Substitutions in a minibinder against a Halomonas carboxypeptidase regulatory-like domain

The starting design was a helical minibinder of 74 residues, set against a carboxypeptidase regulatory-like domain-containing protein from Halomonas, or possibly one domain of it. All structures and binding outcomes described here came from computational prediction, and none was measured.

Target sequence: MNRSNFVISLSLALMLGLGGVSHSLAMATPELSHNGVSNLRLVPTSYVDRYTLNVDSPTNIKITSASWGSIGVNMIIKARLLDHDDNVVSSARQHGGDFVITETLEPGRYVLEVEGQELSDRVQTNNRYSVRTITF

Starting binder: SLDQEIAVFLVAMTELRDSGELTPAQVRHIRRALRRLKQILEAYEDGRISEAEAARRFRRLRRRTIRELRRLGQ

Predicted structure:
């Protein structure tokens, strides 16, 4: 099997597939879809980005970031998932500079909190990230 | 929207890089593509190019990136 062609084909399917992101005005907390890609946002370094996630039935979900960190910007994107009582349900694992959360969630309202951490004294410029959600 | 198209491309390139299935040449090409994407967005945000021009440059970049990744994987 040619693994590179297979993986590239799956990435093309992603690019043609889901953009199921709930848009919100700049003053409202955006809602994550259960299978989608969020709009681009600046990586927060002195504040926390928040996303809501509403779960209607028991759901296995993976939540990851994607950022420009691999092109020489040394930054870690961190996250945690909170339930409606502000209990931490998941403190994300790191994969490179991106976060990964994998959880089985009971029905309820959750908040994803995202924050960036600069790894050095290098000048921070215009870093963007997106959040990818997948249910399985 | 253009922002959504760019977000999806960023996610796809990140997932490809992290798959463990790409050659070093393909990974280097992804790095170059993401650097060029950042430059397009900076030009747009600085007002140096219009949204329409940014979209044209992004879609050309996306097309060329996918083609080259396929070529490098043959």
């Amino acid at each position: 099997m040619n693994r590179s062609n297979f993986v590239i084909s799956l990435s093309l399917a992603l690019m043609l597939g889901l953009g199921g992101v709930s848009h919100s005005l700049a003053m409202a907390t955006p809602e994550l879809s259960h299978n989608g890609v969020s709009n681009l946002r600046l990586v927060p370094t002195s504040y926390v980005d928040r996303y809501t996630l509403n779960v209607d039935s028991p759901t296995n979900i993976k939540i990851t970031s994607a950022s420009w960190g691999s092109i020489g910007v040394n930054m870690i994107i961190k996250a945690r998932l909170l339930d409606h009582d502000d209990n931490v349900v998941s403190s994300a694992r790191q994969h490179g500079g991106d976060f990964v959360i994998t959880e089985t969630l009971e029905p309820g309202r959750y908040v994803l909190e995202v924050e960036g951490q600069e790894l050095s004294d290098r000048v921070q410029t215009n870093n963007r990230y997106s959040v990818r959600t997948i249910t399985f | 929207s253009l922002d959504q198209e760019i977000a999806v491309f960023l996610v796809a390139m990140t997932e490809l890089r992290d798959s463990g299935e790409l050659t070093p040449a393909q990974v280097r090409h992804i790095r170059r593509a993401l650097r060029r994407l950042k430059q397009i967005l900076e030009a747009y945000e600085d007002g140096r190019i219009s949204e329409a021009e940014a979209a044209r440059r992004f879609r050309r970049l996306r097309r060329r990136t996918i083609r080259e990744l396929r070529r490098l994987g043959q």

The binder's first helix made most of the contacts. Its Ile6 and Ala7 lay against target Leu40, while Leu10, Val11 and Thr14 gathered around target Ala66. Binder Glu15 and Arg17 formed salt bridges with target Arg132 and Asp98, respectively. From the second helix, Lys38 and Leu41 rested on target Trp68, Glu42 met target Asn126, and Glu45 paired with target Arg128. The third helix reached target Ile8 through Arg70.

Each variant was compared with the template, the best design up to that point. Substitutions always refer to the binder.

Variant 1. When the binder underwent Gln4Arg, Val11Leu and Arg17Glu, its complex was predicted to form far less readily. In the template, Gln4 had hydrogen-bonded to the backbone of target Val37, and Val11 had nestled among target Val37, Ala66 and Arg132. Arg17Glu put an acid where a base had paired with target Asp98. Crowding or repulsion could have been responsible, but the variant could not be placed reliably and no substitution could be singled out.

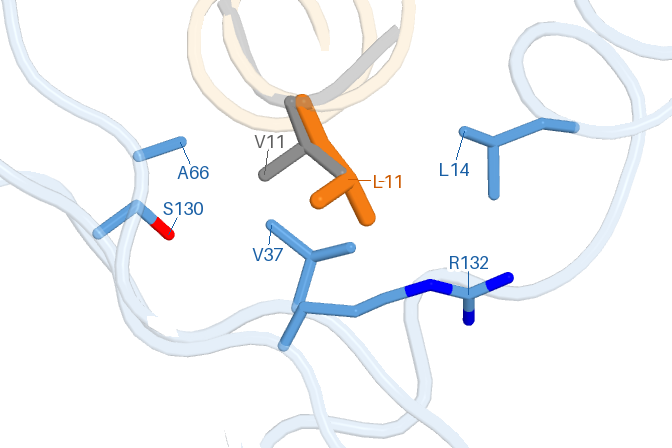
Val11Leu near target Val37, Ala66 and Arg132, with the variant laid onto the template's pose, the old side chain gray, the new one orange and target residues blue. Here and below, any dashes link polar atoms that lie close in one sampled model; the description keeps to bonds found in a majority of the models.

Variant 2. Given Glu42Asp, the expected binding was essentially unaltered. Glu42 had leaned on target Asn126, whereas the shorter aspartate formed a salt bridge with target Arg128. One polar contact apparently stood in for another, and the template was kept.

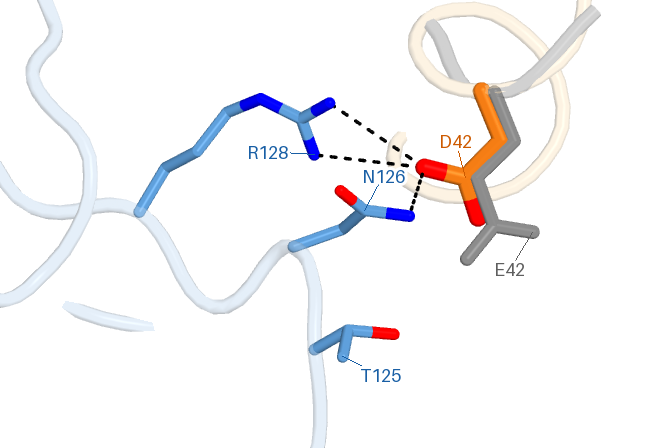
Glu42Asp beside target Thr125, Asn126 and Arg128.

Variant 3. Glu42Gly sharply lowered predicted affinity. Glycine made no lasting contact in place of the one with target Asn126, and binder Lys38 moved from target Ile71 to Gly69. Since aspartate had been tolerated, the cost probably came from removing the side chain altogether, perhaps compounded by glycine's tendency to loosen a helix.

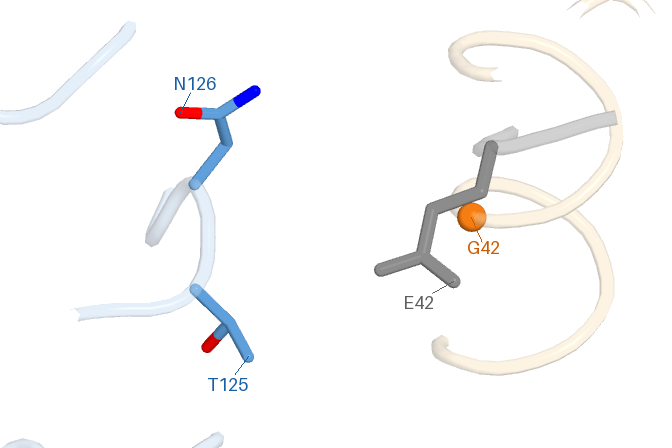
Glu42Gly beside target Thr125 and Asn126.

Variant 4. Carrying Ala12Gly, Glu21Asp and Glu45Gln, the binder was greatly impaired in modelled binding. Ala12 and Glu21 had only grazed the target, and their replacements held no stable contact. Neutral Gln45 gave up the salt bridge to target Arg128, and the binder shifted position. The lost charge pair was a plausible cause, though so was a glycine within the main binding helix.

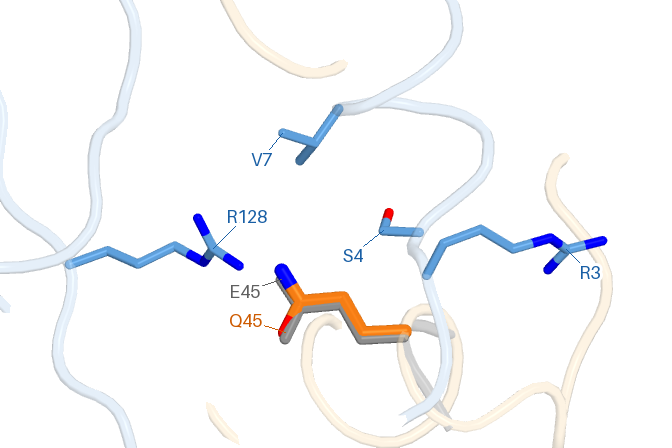
Glu45Gln near target Arg3 and Arg128, with the old binder laid onto the new pose.

Variant 5. With Gly73Leu, predicted affinity decreased. Gly73, at the end of the third helix, had just brushed target Asn2 and Ser4, whereas leucine pressed against target Asn5 and Ile8. The binder moved, gaining contacts with target Met15 but losing those of its Thr14 with target Ala66 and its Lys38 with target Trp68. Extra packing at the edge seemed to come at the expense of the center.

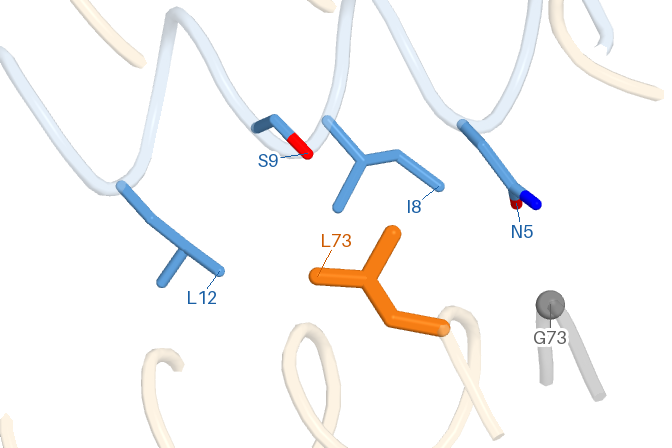
Gly73Leu near target Asn5 and Ile8, with the old binder laid onto the new pose.

Variant 6. When the binder underwent Lys38Glu, the complex was expected to form less readily. Lysine had stretched across target Trp68 and Ile71, but glutamate reached only Trp68. A long, positively charged side chain may have suited the aromatic ring and its hydrophobic neighbor better than a shorter acid did.

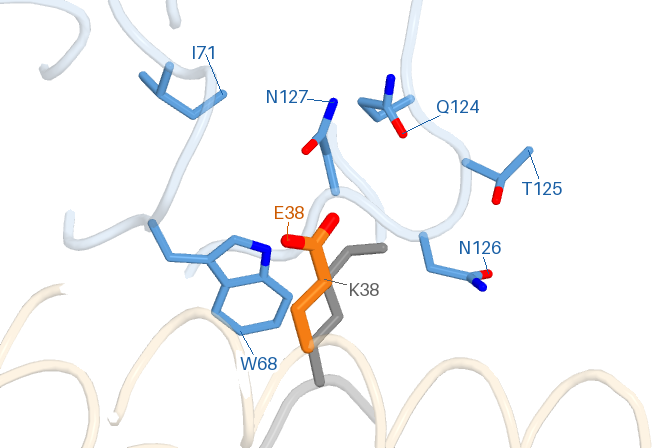
Lys38Glu beside target Trp68, Ile71 and Asn126.

Variant 7. Given Ala7Phe, the expected binding was severely diminished. Alanine's methyl group had fitted against target Leu40, and with phenylalanine there was no dependable binding pose. The first helix probably passed too close to the target here to admit a ring.

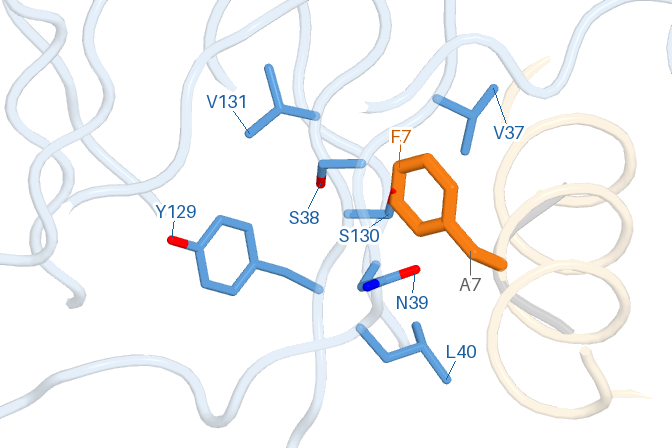
Ala7Phe near target Val37, Leu40 and Ser130, with the variant laid onto the template's pose.

Variant 8. Leu37Gly left predicted affinity about where it was. Leucine and glycine alike made only glancing contact with target Trp68, suggesting that this side chain contributed little. Elsewhere, binder Phe9 gained contact with Trp68 while binder Gln4 and Val8 lost their hold on target Val37. The starting design remained the template.

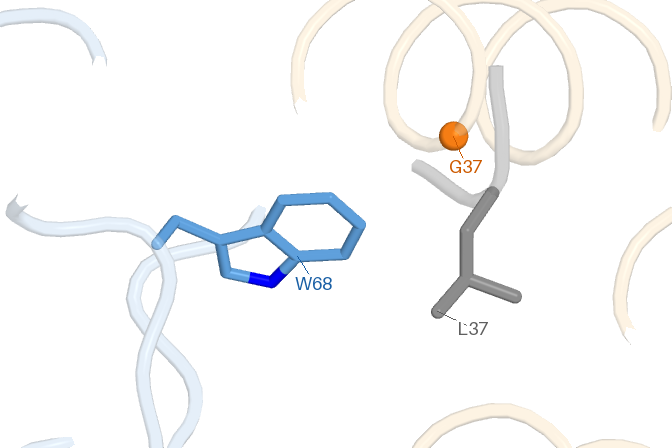
Leu37Gly beside target Trp68.

Variant 9. Carrying Leu41Phe, the binder was improved in modelled binding. Leucine had touched only target Trp68, whereas phenylalanine also reached target Leu40 and Arg128. The broader ring probably filled the space between them, offering a flat face suited to both aromatic and arginine side chains. Binder Arg17 lost contact with target Ser70, but that had also happened in variants predicted to be unchanged or weaker, so it explained little. This variant became the template.

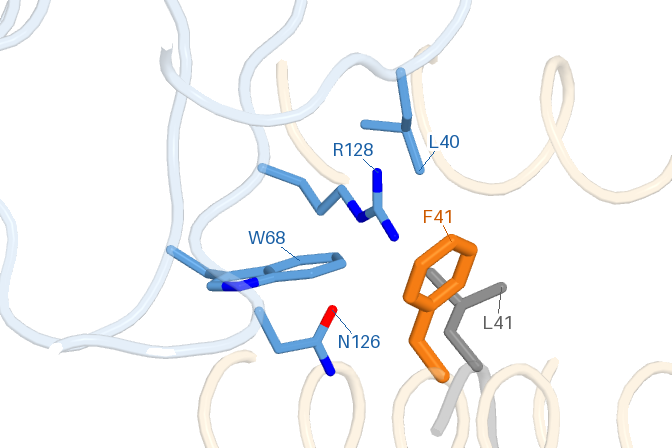
Leu41Phe among target Leu40, Trp68, Asn126 and Arg128.

Variant 10. With Glu42Asp made alongside Phe41, predicted affinity stayed about the same. Aspartate hydrogen-bonded to target Asn126, against which glutamate had simply rested. An exposed hydrogen bond competes with water, which may be why it brought no clear gain. The template kept Glu42.

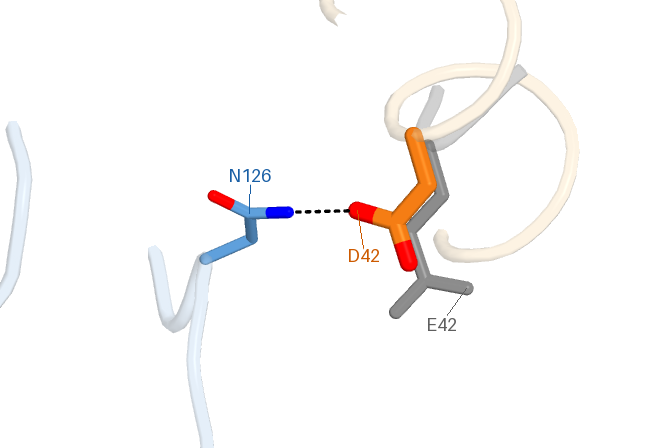
Glu42Asp beside target Asn126.

Variant 11. When the binder underwent Asp3Gln, Asp18Tyr and Glu21Arg, the complex was predicted to form more readily. Asp3 had hardly reached target Leu40, but glutamine lay against it and hydrogen-bonded to its backbone. Asp18 had touched target His95, whereas tyrosine lay across both His95 and Asp98, hydrogen-bonding to the backbone of the first and to the second. In the loop after the first helix, Arg21 met target Val7, where glutamate had only skimmed target Arg3. Binder Lys38 and Glu42 also gained hydrogen bonds to the target's Thr125–Asn126 loop. Credit could not be divided from this variant alone, and all three substitutions entered the template.

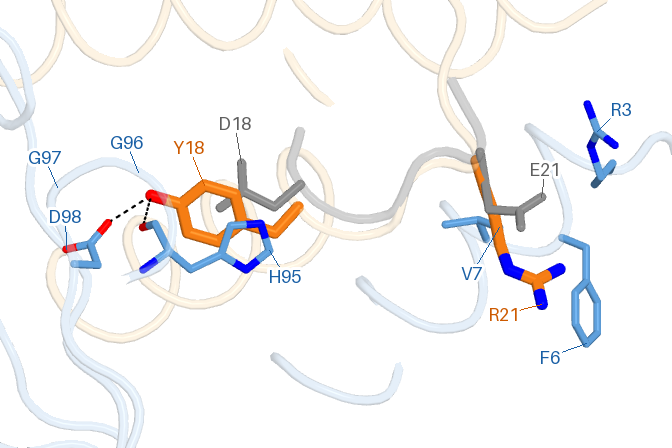
Asp18Tyr and Glu21Arg near target Arg3, Val7, His95 and Asp98.

Variant 12. Given Glu42Asp on this new template, the expected binding was improved. Both acids touched and hydrogen-bonded to target Asn126, so the local contacts did not explain the gain. Binder Arg31 and Leu34 newly reached target Ile71, hinting that the shorter side chain let the second helix settle differently. Asp42 was carried forward, showing that a substitution's predicted effect could depend on the rest of the sequence.

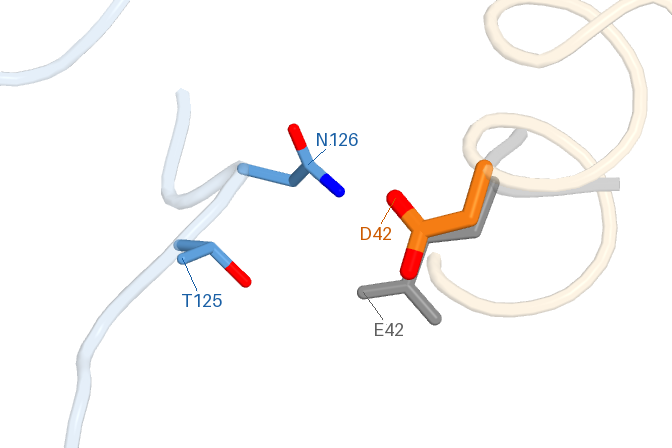
Glu42Asp beside target Thr125 and Asn126.

Variant 13. Ile6Thr, Tyr18Leu and Leu37Ile together lowered predicted affinity steeply. Thr6 kept contact with target Leu40 and added Trp68, while Ile37 touched Trp68 as leucine had. Leu18 still met target His95 but lost tyrosine's hydrogen bonds and its reach to target Gly96 and Asp98. That was the most visible loss, although the other substitutions, both β-branched and less favorable in helices, may have contributed.

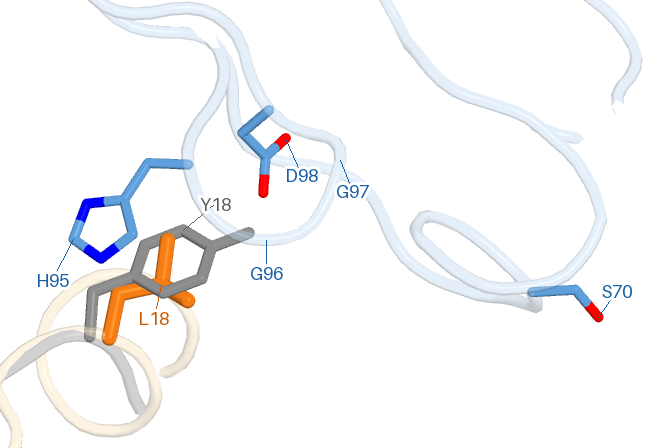
Tyr18Leu near target His95, Gly96 and Asp98.

Variant 14. Carrying Tyr18Glu, the binder was impaired in modelled binding. Glutamate retained contact with target His95 but lost the hydrogen bonds and brought a negative charge close to target Asp98. The pose shifted, rearranging contacts along the target's N-terminal helix. Both the missing tyrosine and charge repulsion probably mattered.

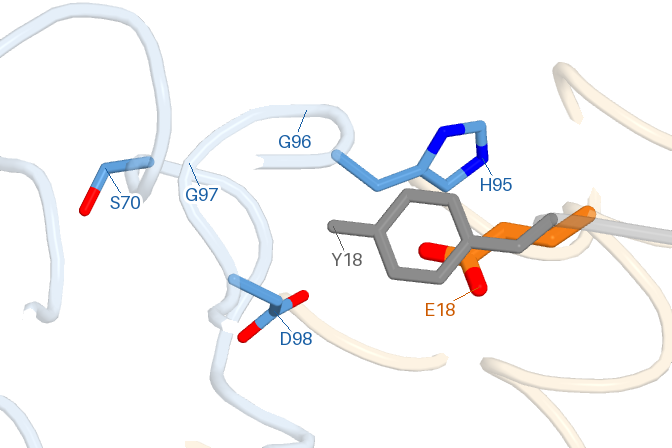
Tyr18Glu near target His95, Gly96 and Asp98.

Variant 15. With Arg21Val, predicted affinity hardly moved. Arg21 had touched target Val7 and made a backbone hydrogen bond to target Ser4, but it also sat near the like-charged target Arg3. Valine exchanged all this for contact with target Met1. The template kept Arg21, though arginine itself seemed unnecessary.

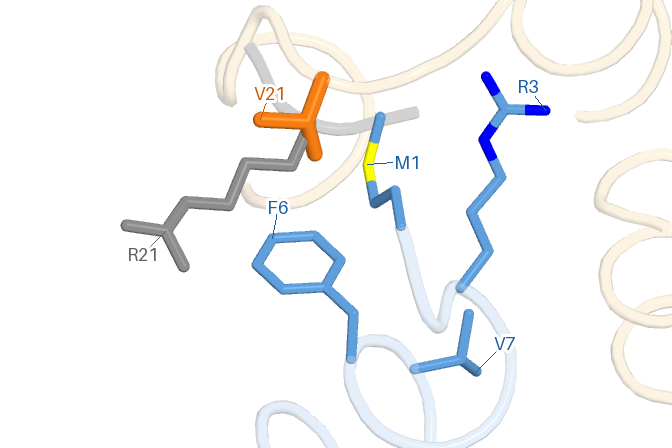
Arg21Val near target Met1, Arg3 and Val7.

Variant 16. When the binder underwent Thr14Trp, the complex was expected to form much less readily. Threonine had rested on target Ala66, and tryptophan spread further to target Thr64, His95 and Asp98, hydrogen-bonding to the last. Binder Tyr18, one helical turn away, lost its hydrogen bonds to His95 and Asp98. The large ring appeared to compete with tyrosine for the same patch, disrupting more than it added.

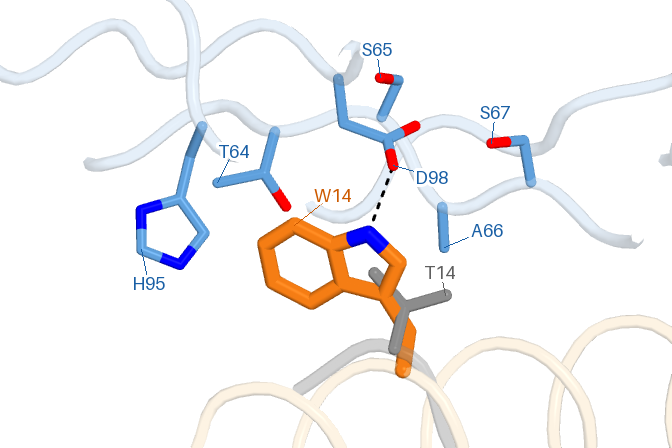
Thr14Trp near target Thr64, Ala66, His95 and Asp98.

Variant 17. Given Tyr18Asp, a return to the starting residue, the expected binding was diminished. Like glutamate, aspartate touched target His95, lacked tyrosine's hydrogen bonds and placed its charge near target Asp98. This lone reversal supported the inference that Tyr18 had supplied at least part of the gain in variant 11.

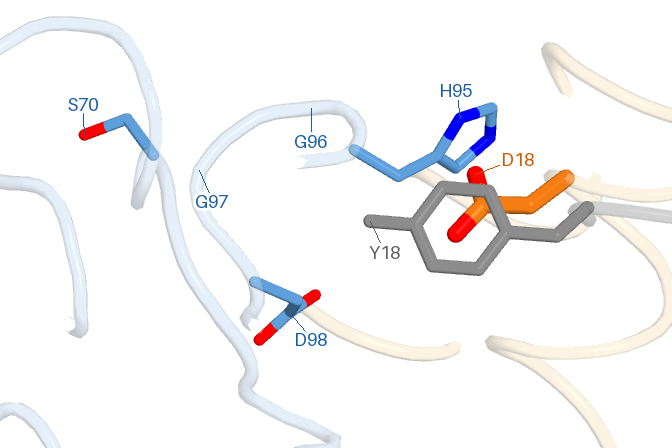
Tyr18Asp near target His95, Gly96 and Asp98.

Variant 18. Tyr18Phe, Leu37Phe and Gly73Ala together cut predicted affinity sharply. Phe18 lay against target His95, Asp98 and Val100 but made neither of tyrosine's hydrogen bonds. Phe37 lost leucine's contact with target Trp68, while Ala73 preserved a backbone hydrogen bond to target Asn2. The result was consistent with a role for the tyrosine hydroxyl, but the accompanying substitutions left that unproven.

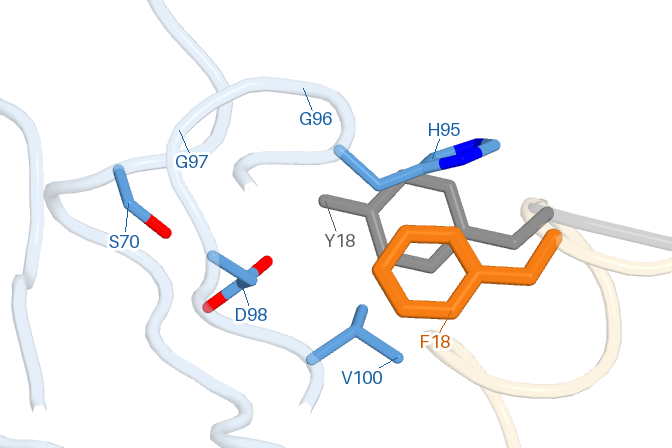
Tyr18Phe near target His95, Asp98 and Val100.

The best design overall was variant 12, which carried Asp3Gln, Asp18Tyr, Glu21Arg, Leu41Phe and Glu42Asp. Its interface was modelled with confidence, and its predicted binding was far better than that of the starting design.

Final binder: SLQQEIAVFLVAMTELRYSGRLTPAQVRHIRRALRRLKQIFDAYEDGRISEAEAARRFRRLRRRTIRELRRLGQ

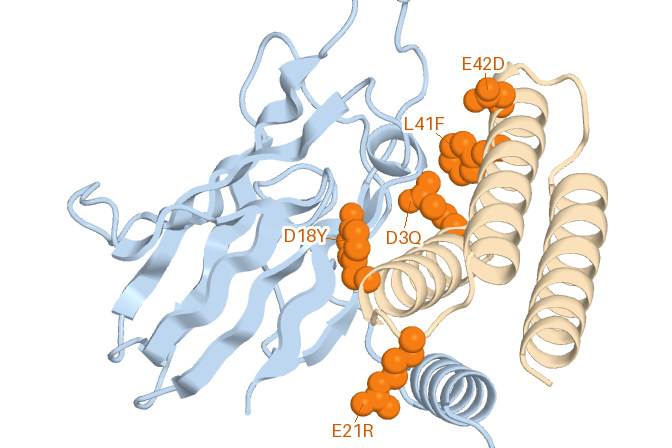
The whole final complex, with the target pale blue, the binder pale orange and side chains that differ from the start shown as orange spheres.

The predictions favored a first helix lying close against target Val37, Leu40 and Ala66, with small side chains at binder positions 7 and 14 and a tyrosine at 18 to cover and hydrogen-bond with target His95 and Asp98. On the second helix, they favored phenylalanine at 41 among target Leu40, Trp68 and Arg128, lysine over glutamate at 38, and an acid at 42 beside target Asn126, with aspartate preferred only after the other accepted substitutions. The salt bridges from binder Glu15, Arg17 and Glu45 to target Arg132, Asp98 and Arg128 persisted in the best design, although none was tested alone. Binder position 21 tolerated valine, and position 37 tolerated glycine in the starting design. The predictions disfavored bulky rings at binder positions 7 and 14, an acid at 18 facing target Asp98, glycine at 42, and a leucine at 73 that drew the binder away from its central contacts.